The target is a bacterial Smr domain-containing protein, of which the sequence used here may represent a single domain. The site of interest is a largely helical surface with an adjoining loop, and the binder is an antibody Fv, numbered sequentially along each chain. All structures and outcomes described here are model predictions, not experimental results.

Target sequence: MRRNEHQSKRIKVQDEIRLRQLTVDEALFRLEQYLHDAFMAGLIQVIVIHGKGTGTLRRAIQKVLAEHPLVKSFRLGEYGEGGAGVTIVQLADK

Starting design: VH: QVQLQQPGAELVKPGASVKLSCKASGYDFTRAYMNWVKQRPGQGLEWIGNIFPAIGKTNYNEKFKRKATLTVDTSSSTAYMQLSSLTSDDSAVYYCVRRGYIFSPDDYWGQGTLVTVSA VL: DIVMTQAAPSVSVTPGESVSISCRSSKSVLLLDEYTMLYWFLQRPGQSPQLLIYRASNRASGVPDRFSGSGSGTAFTLRISRVEAEDVGVYYCLQTGVLPYTFGAGTKLELK

Modelled complex:
Amino acid sequence: MRRNEHQSKRIKVQDEIRLRQLTVDEALFRLEQYLHDAFMAGLIQVIVIHGKGTGTLRRAIQKVLAEHPLVKSFRLGEYGEGGAGVTIVQLADK
Amino acid sequence: QVQLQQPGAELVKPGASVKLSCKASGYDFTRAYMNWVKQRPGQGLEWIGNIFPAIGKTNYNEKFKRKATLTVDTSSSTAYMQLSSLTSDDSAVYYCVRRGYIFSPDDYWGQGTLVTVSA
Amino acid sequence: DIVMTQAAPSVSVTPGESVSISCRSSKSVLLLDEYTMLYWFLQRPGQSPQLLIYRASNRASGVPDRFSGSGSGTAFTLRISRVEAEDVGVYYCLQTGVLPYTFGAGTKLELK
């Protein structure tokens, strides 16, 4: 049996989430929802876009990622990936 | 509406084991830790541990890690706690509790299962 | 383990009056160095515990505004104004900032 996945766009989980210019609380609430949705959708790697700013939002996001049960590892983006304005996240194995 | 269904009572003999169930409904079972709490009659509350259903990750209170085993069946949205080598000290009400993470005020408690350990 | 101390095992209050219930933690209960993970519950006779206050000062949905939480660091207070008969029960604090999660021993509220 063959599955055609190109049409799964009805309710899609993107492989990135934008959290720039949100309050820390709002960003963390959205991040929590997103990580679960991404994991259940079978995504292996996702990109969290938080911006550079003062670093307050970045640090809060990374502290959550460090303790989240669905996060295997994470790192800051390199140039070409969005740099210090993004965090690249590997999700837990299913 | 979120509901956590637990059997009302279990009568068991010393030395036996019992497996308590907690059937969840009204939310995505895999989104939140399921917690277990012990309360002896007329006594306070003790946290036993929790389990994250999506991957089966557990955290145990050290006091209970040799007493309790937490599992889930995601296909039936049911959490289980097995209590082993029962003694009279294990006679208590056991609650399952769905807790939200940082921002959710979603603390939902089952009605509890009264476990009575009696010869 | 963080010890949660509710110094008063019981309090008595005249209906319509106010009361405060204290809880102290032996260490900080901050999660992520930011969020004060201190909760207040009421357990009425014969019932499961009911959440009243989350993260020290936020009232849970459906909880009357005569309940309020305050405090920071290691000292926390639940205040109940205009106490009613339905407020009778045992009040517990809980910390979830550091594993294992730990409850206070409870404070029983009685009328009179």
């Amino acid at each position: 049996m063959r599955r055609n996945e190109h049409q799964s766009k009805r309710i899609k989980v993107q492989d990135e989430i934008r959290l720039r210019q949100l309050t820390v609380d709002e960003a963390l609430f959205r991040l929590e929802q997103y990580l679960h949705d991404a994991f259940m959708a079978g995504l292996i790697q996702v990109i969290v876009i938080h911006g550079k700013g003062t670093g307050t939002l970045r640090r809060a996001i990374q502290k959550v990622l460090a303790e989240h049960p669905l996060v295997k590892s994470f790192r800051l983006g390199e140039y070409g990936e969005g740099g210090a304005g993004v965090t690249i996240v590997q999700l837990a194995d299913k | 509406q979120v509901q956590l269904q637990q059997p009302g009572a279990e009568l068991v003999k010393p030395g036996a084991s019992v497996k308590l169930s907690c059937k969840a409904s009204g939310y995505d079972f895999t989104r939140a830790y399921m917690n277990w709490v012990k309360q002896r009659p007329g006594q306070g509350l003790e946290w036993i541990g929790n389990i994250f259903p999506a991957i089966g990750k557990t955290n145990y209170n050290e006091k209970f890690k040799r007493k309790a085993t937490l599992t889930v069946d995601t296909s039936s949205s049911t959490a289980y706690m097995q209590l082993s080598s029962l003694t009279s000290d294990d006679s208590a009400v056991y609650y399952c509790v769905r807790r939200g993470y940082i921002f959710s005020p979603d603390d939902y408690w089952g009605q509890g299962t009264l476990v009575t350990v009696s010869a | 383990d963080i010890v949660m101390t509710q110094a008063a095992p019981s309090v008595s209050v005249t209906p319509g009056e106010s009361v405060s219930i204290s809880c102290r933690s032996s260490k900080s209960v901050l999660l992520l160095d930011e969020y004060t993970m201190l909760y207040w519950f009421l357990q009425r006779p014969g019932q499961s515990p009911q959440l009243l206050i989350y993260r020290a000062s936020n009232r849970a949905s459906g909880v009357p505004d005569r309940f309020s939480g305050s405090g920071s660091g290691t000292a926390f207070t639940l205040r109940i104004s205009r106490v009613e008969a339905e407020d009778v029960g045992v009040y517990y604090c809980l910390q979830t900032g550091v594993l294992p999660y730990t409850f206070g021993a409870g404070t029983k509220l009685e009328l009179k």

In the starting design, heavy-chain Thr30 and Arg31 engage target His36, and Arg31 also forms a salt bridge with target Asp37. Heavy-chain Tyr33, Phe52, Ile55 and Lys57 gather around the target's loop residue Pro69, while heavy-chain Tyr101 and Phe103 rest against target Glu32, Asp25 and Leu28. Light-chain Leu32 and Asp33 meet target Lys63. Each mutant is built on, and compared with, the best design so far, termed the baseline.

The first mutant combines heavy-chain Thr30Val with light-chain Leu32Val and Tyr35Arg, and its predicted binding is far weaker than that of the baseline. No reliable pose emerges, so explanations rest on the old contacts. Valine lacks the hydroxyl with which Thr30 can hydrogen-bond to target His36, and has less reach than Leu32 toward target Lys63 and Val64. Arginine places a charge near target Val24, Asp25 and Leu28. Any of these could contribute.

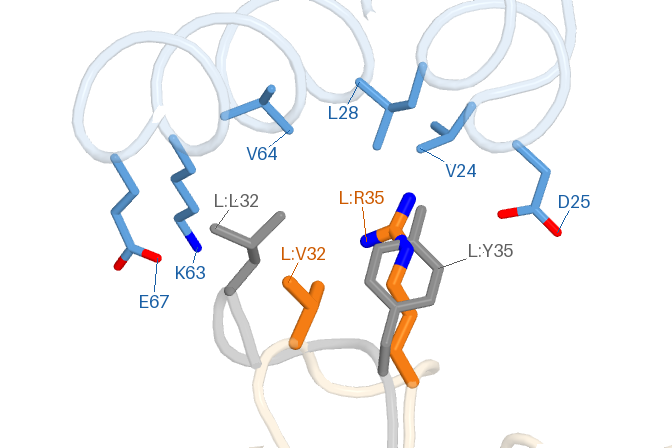
Light-chain Tyr35Arg and Leu32Val laid onto the earlier pose near target Asp25, Leu28, Lys63 and Val64, with old side chains gray, new ones orange and target residues blue. The close-ups each come from a single predicted structure, whose polar contacts are dashed; the discussion ignores those that don't recur across predictions.

The model suggests that light-chain Asp33Glu, in CDR-L1, does not appreciably affect recognition of the target. Glutamate retains the salt bridge to target Lys63, so the extra methylene seems to be accommodated without benefit. The starting design remains the baseline.

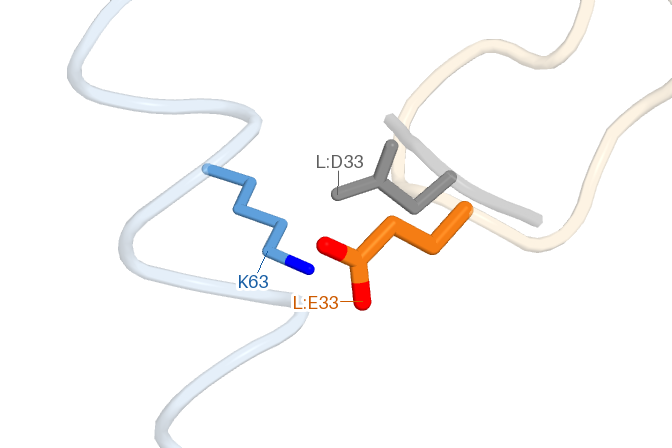
Light-chain Asp33Glu beside target Lys63.

Against the target, the light-chain Leu32Trp mutant is predicted to perform better than the baseline. Tryptophan preserves leucine's packing against target Lys63 and Val64, extends to target Leu28 and hydrogen-bonds to target Glu67. A broad ring bearing an NH donor plausibly suits this hydrophobic patch with its acidic edge. Trp32 is carried forward.

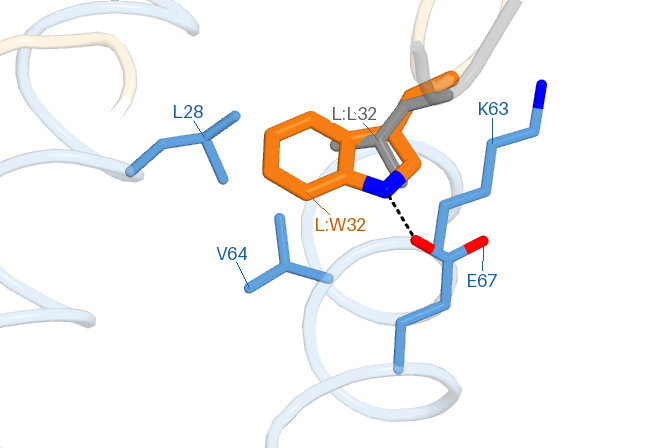
Light-chain Leu32Trp with target Leu28, Lys63, Val64 and Glu67.

Light-chain Asp33Glu, now made alongside Trp32, weakens the interface according to the model. This time glutamate loses the salt bridge to target Lys63 and finds no stable partner. Although Trp32 gains packing against target Glu67, heavy-chain Phe103 loses target Phe29 and light-chain Tyr35 loses target Leu28. The effect of a conservative mutation evidently depends on its neighbours, and Asp33 is retained.

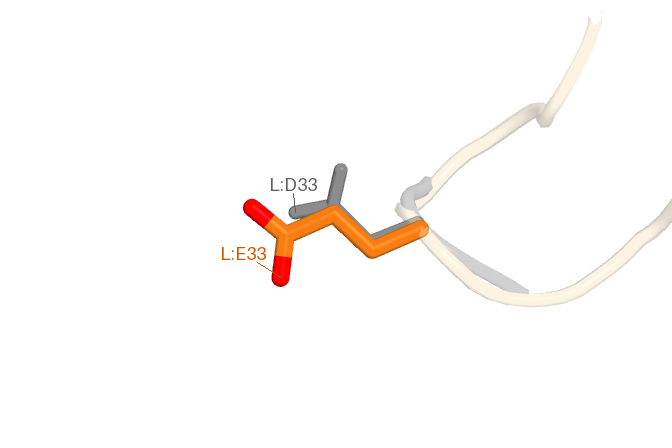
Light-chain Asp33Glu, with the old binder laid onto the new pose and no target residue close enough to draw.

With heavy-chain Phe52Tyr and light-chain Trp32Ile and Asp33Pro, computed binding comes out stronger than for the baseline. Tyr52 covers target Pro69 and Leu70 as phenylalanine did. Ile32 exchanges tryptophan's wider contacts for packing against target Ala60 and Lys63, and Pro33 gives up the salt bridge. Meanwhile heavy-chain Tyr101 gains a hydrogen bond to the backbone of target Glu67, and heavy-chain Ile102 reaches target Val64. The gain may reflect a reseating of the loops, though no single mutation can be credited. All three enter the baseline.

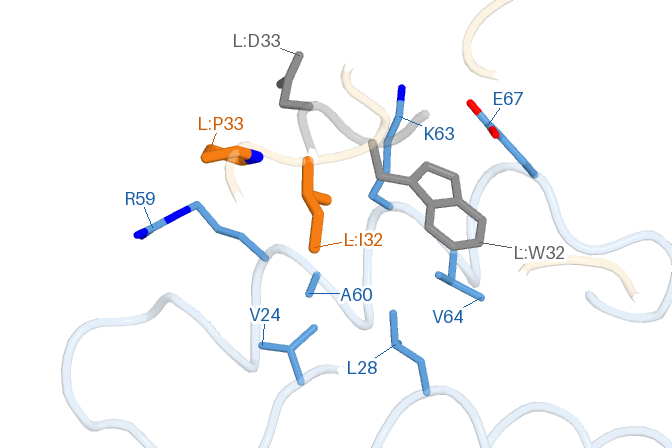
Light-chain Trp32Ile and Asp33Pro near target Leu28, Ala60, Lys63, Val64 and Glu67.

For the mutant carrying heavy-chain Tyr101Asp and Phe103His with light-chain Tyr35Trp, predicted binding is far weaker than that of the baseline. Asp101 abandons tyrosine's contacts with target Glu32, Glu67 and His68, perhaps repelled by the glutamates. His103 keeps target Phe29 but loses Asp25 and Leu28. Trp35 still hydrogen-bonds to target Asp25, but no longer to its backbone, and loses target Val24. Heavy-chain Ile102 also leaves target Val64, and the baseline stands.

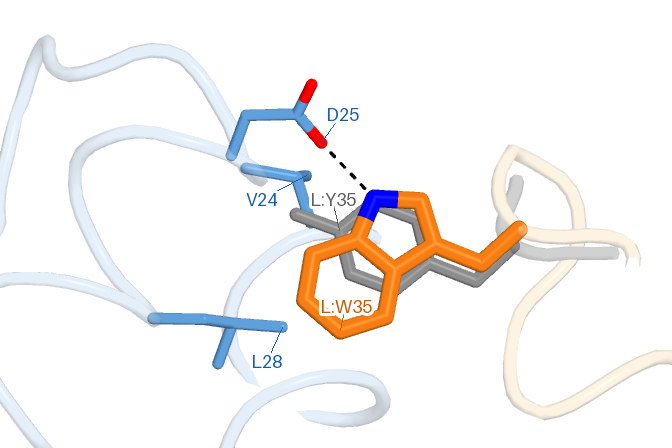
Light-chain Tyr35Trp beside target Val24, Asp25 and Leu28.

The model suggests that heavy-chain Tyr52Asn and Lys57Asn, together with light-chain Leu31Phe, severely hinder recognition of the target. The complex cannot be placed with confidence. Both heavy-chain residues previously lay against target Pro69, and short polar asparagines would probably cover it poorly. The effect of Phe31, replacing a leucine that touched target Lys63, cannot be separated out. None is kept.

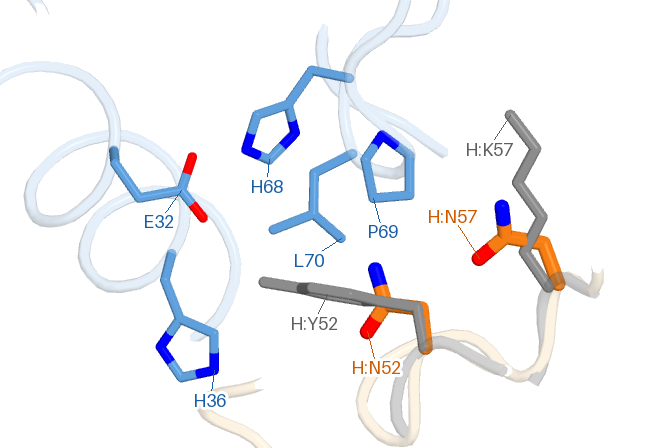
Heavy-chain Tyr52Asn and Lys57Asn laid onto the earlier pose near target His36, Pro69 and Leu70.

The mutant pairing heavy-chain Ala54Gly with light-chain Tyr35His is expected to perform far worse than the baseline. His35 keeps a hydrogen bond to target Asp25 but loses the bond to its backbone and the packing across target Val24, Asp25 and Leu28. Ala54 only grazed target His36 and Phe39, yet glycine could loosen CDR-H2, and heavy-chain Thr30 loses its backbone hydrogen bond to His36. Either mutation may be responsible, and both are discarded.

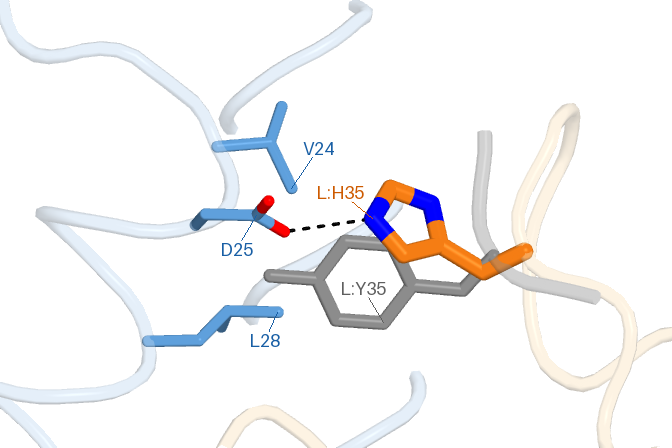
Light-chain Tyr35His with target Val24, Asp25 and Leu28.

Heavy-chain Tyr52Asp, made alone, greatly weakens the interface according to the model. No dependable pose remains, and here the loss belongs to one position. The ring lay across target Pro69 and Leu70, and a small carboxylate probably cannot replace that nonpolar surface and is costly to bury. This could also account for the result with Asn52. Tyrosine stays.

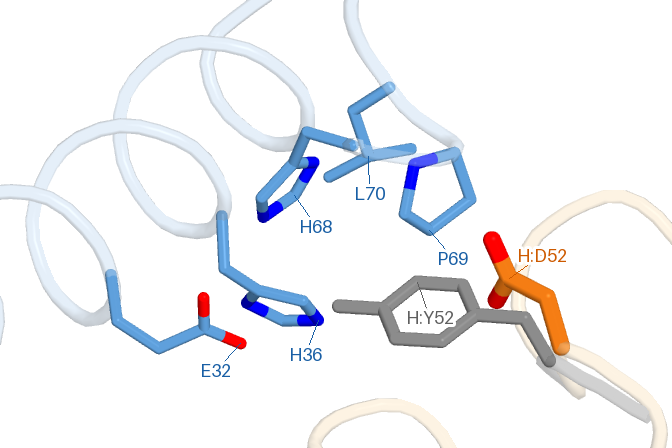
Heavy-chain Tyr52Asp laid onto the earlier pose near target Pro69 and Leu70.

With heavy-chain Arg31His and Lys57Met, computed binding comes out far weaker than for the baseline. Histidine touches target Gln33 and His36 but loses arginine's hydrogen bond to Gln33 and its salt bridge with target Asp37. Met57 meets target Pro69 much as lysine did. The lost polar contacts are the likelier cause, although both mutations remove positive charge near an acidic site. The baseline is unchanged.

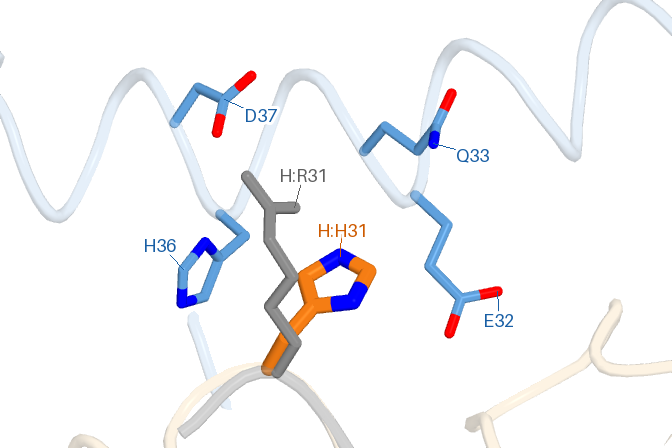
Heavy-chain Arg31His with target Gln33, His36 and Asp37.

When heavy-chain Arg31Gly, Tyr52His and Phe103Leu are combined, predicted binding is far weaker than that of the baseline. The model settles on no convincing pose. Glycine removes the side chain that reached target Asp37, histidine offers target Pro69 and Leu70 a smaller, more polar ring, and leucine offers target Leu28 and Phe29 no ring at all. With every heavy-chain CDR altered, the cause cannot be assigned, and the mutant is dropped.

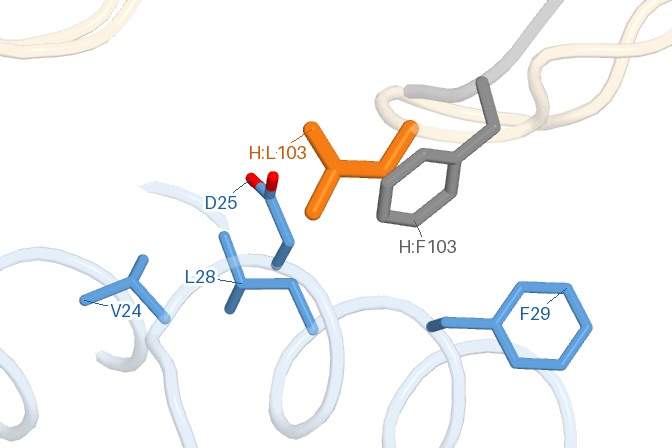
Heavy-chain Phe103Leu near target Asp25, Leu28 and Phe29.

The model suggests that heavy-chain Arg31Gln, Tyr52Phe and Tyr101Met together hinder recognition of the target. Gln31 preserves the contacts with target Gln33 and His36 but cannot form the salt bridge, while Phe52 packs as before. Met101 trades target Glu67 for Pro69 and gains a backbone hydrogen bond to target Glu32, and target Val64 passes from heavy-chain Ile102 to Phe103. The decline is milder than with the preceding Arg31 mutants, possibly because glutamine retains more of arginine's role, but the baseline still stands.

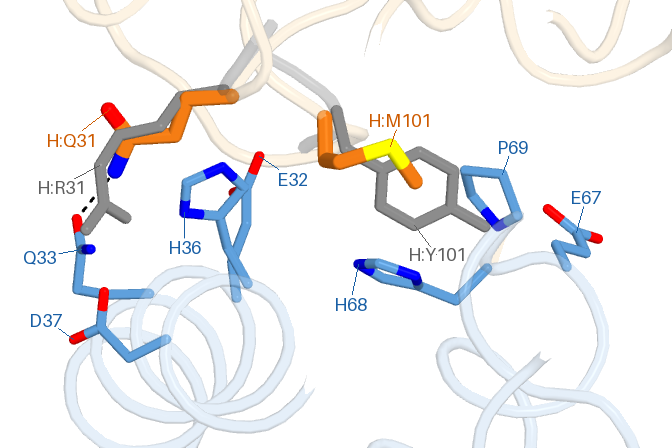
Heavy-chain Tyr101Met and Arg31Gln near target Glu32, Gln33, His36, Asp37, Glu67 and Pro69.

The heavy-chain Arg31Pro, Tyr33Met and Phe103Leu mutant is predicted to perform far worse than the baseline. Its placement on the target is uncertain. Proline cannot supply arginine's polar contacts and may distort CDR-H1, while the other mutations remove the rings that met target Pro69 and the Leu28 and Phe29 patch. Their separate effects are unresolved, and none is adopted.

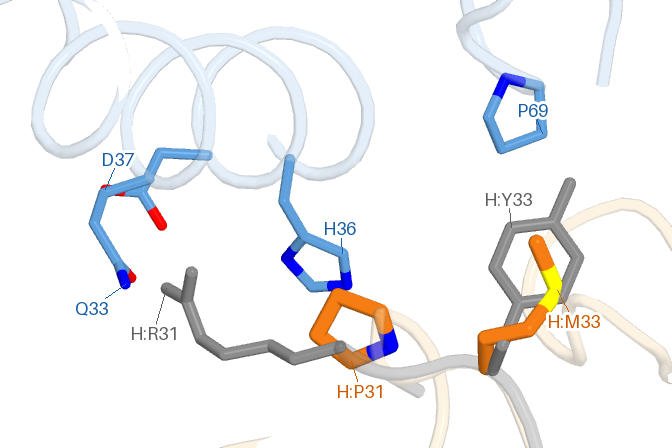
Heavy-chain Arg31Pro and Tyr33Met laid onto the earlier pose near target Gln33, His36, Asp37 and Pro69.

Light-chain Ile32Gln with Glu34Leu weakens the interface according to the model. Gln32 keeps target Lys63 but loses target Ala60, which is taken up by Leu34, replacing a glutamate that merely brushed target Thr56. Moving the hydrophobic side chain along the loop appears not to compensate for a polar residue at position 32, though losing the glutamate may also matter. Both mutations are set aside.

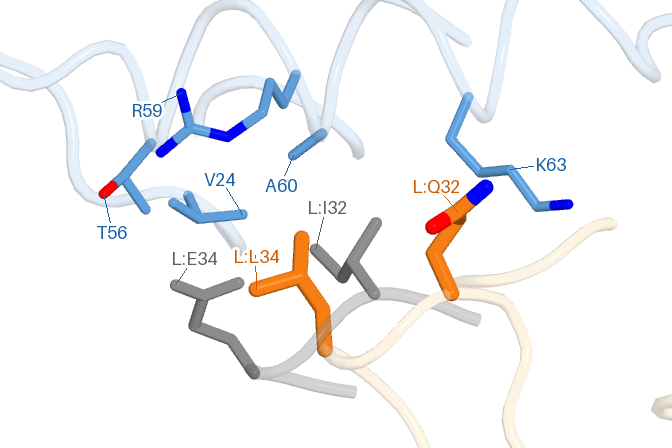
Light-chain Ile32Gln and Glu34Leu near target Thr56, Ala60 and Lys63.

With heavy-chain Ile55Val and light-chain Leu31Phe, computed binding comes out stronger than for the baseline. Val55 retains target Phe39 and Leu70 while releasing Pro69, and Phe31 adds target Val64 to leucine's contact with Lys63. Heavy-chain Tyr101 loses target His68 and its hydrogen bond to Glu67, and heavy-chain Ile102 loses Val64. The new aromatic packing may outweigh these losses, but the contacts alone do not settle this. Both mutations are carried forward, which suggests that the asparagines were the liability in the earlier Phe31 mutant.

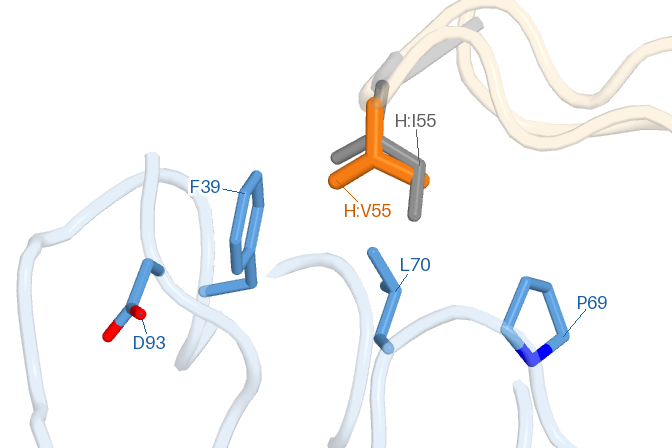
Heavy-chain Ile55Val with target Phe39, Pro69 and Leu70.

For the mutant with heavy-chain Val55Ile and light-chain Phe31Lys, predicted binding is weaker than that of the baseline. Ile55 recovers target Pro69, light-chain Tyr35 gains target Val24, and Lys31 forms a salt bridge with target Glu67 in place of packing against Lys63 and Val64. An exposed ion pair may be worth less than the nonpolar contact it replaces, although the return to isoleucine could contribute. Val55 and Phe31 remain.

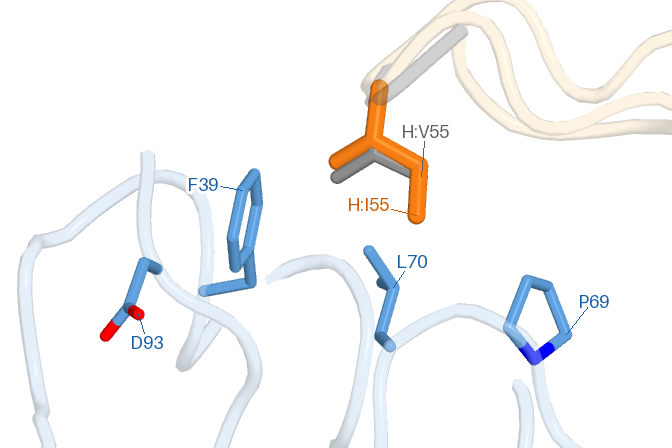
Heavy-chain Val55Ile with target Phe39, Pro69 and Leu70.

The model suggests that heavy-chain Tyr52Phe and Tyr101Phe with light-chain Ile32Leu leave recognition of the target essentially unchanged. Phe52 and Leu32 reproduce their predecessors' contacts, and Phe101 keeps target Glu32 while losing Val64. Neither hydroxyl appears essential in this background, and the two aliphatic isomers seem interchangeable. The baseline is retained.

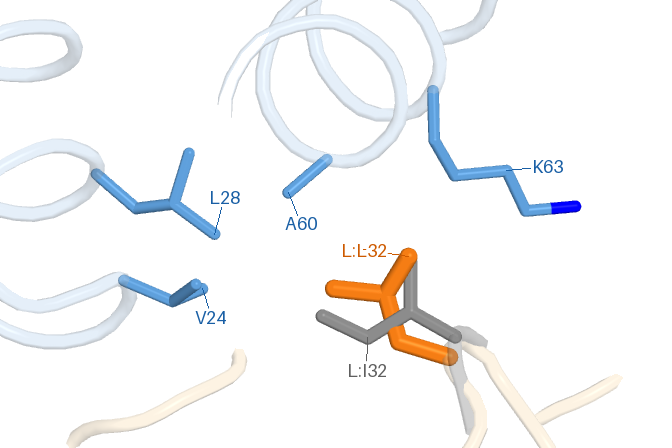
Light-chain Ile32Leu near target Ala60 and Lys63.

The best design overall therefore carries heavy-chain Phe52Tyr and Ile55Val with light-chain Leu31Phe, Leu32Ile and Asp33Pro. It is predicted to bind far better than the starting design, and its interface is modelled with confidence.

Final design: VH: QVQLQQPGAELVKPGASVKLSCKASGYDFTRAYMNWVKQRPGQGLEWIGNIYPAVGKTNYNEKFKRKATLTVDTSSSTAYMQLSSLTSDDSAVYYCVRRGYIFSPDDYWGQGTLVTVSA VL: DIVMTQAAPSVSVTPGESVSISCRSSKSVLFIPEYTMLYWFLQRPGQSPQLLIYRASNRASGVPDRFSGSGSGTAFTLRISRVEAEDVGVYYCLQTGVLPYTFGAGTKLELK

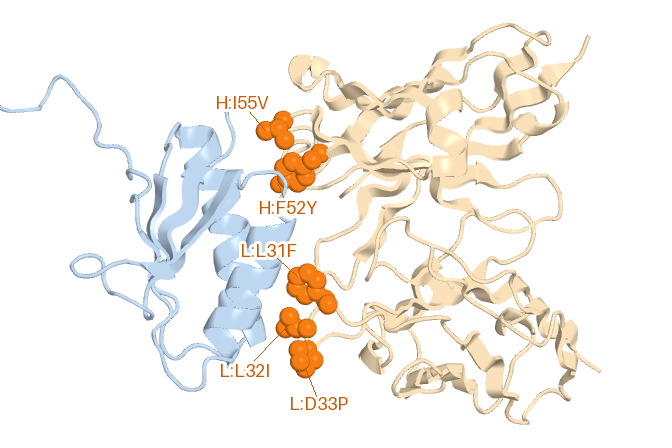
The final complex, with the target pale blue, the binder pale orange and side chains that differ from the start shown as orange spheres.

Taken together, the predictions favor nonpolar coverage of this target, supported by well-placed polar contacts. The clearest preference is for tyrosine or phenylalanine at heavy-chain 52, over target Pro69 and Leu70, flanked by Tyr33, Lys57 and an aliphatic residue at 55. They also favor keeping heavy-chain Thr30 and Arg31 against target Gln33, His36 and Asp37, aromatic rings at heavy-chain 101 and 103 over target Glu32, Leu28 and Phe29, and light-chain Tyr35 on target Asp25 and Leu28, although these positions were only varied in combination. Around target Ala60, Lys63 and Val64, the favored side chains are hydrophobic, with phenylalanine at light-chain 31 and isoleucine or leucine at 32, where tryptophan also helped in the starting background. The salt bridge from light-chain 33 is dispensable in a suitable context. The predictions weigh against small polar or acidic replacements for the interface rings, against removing the arginine that pairs with target Asp37, and against trading light-chain packing for polar or charged side chains.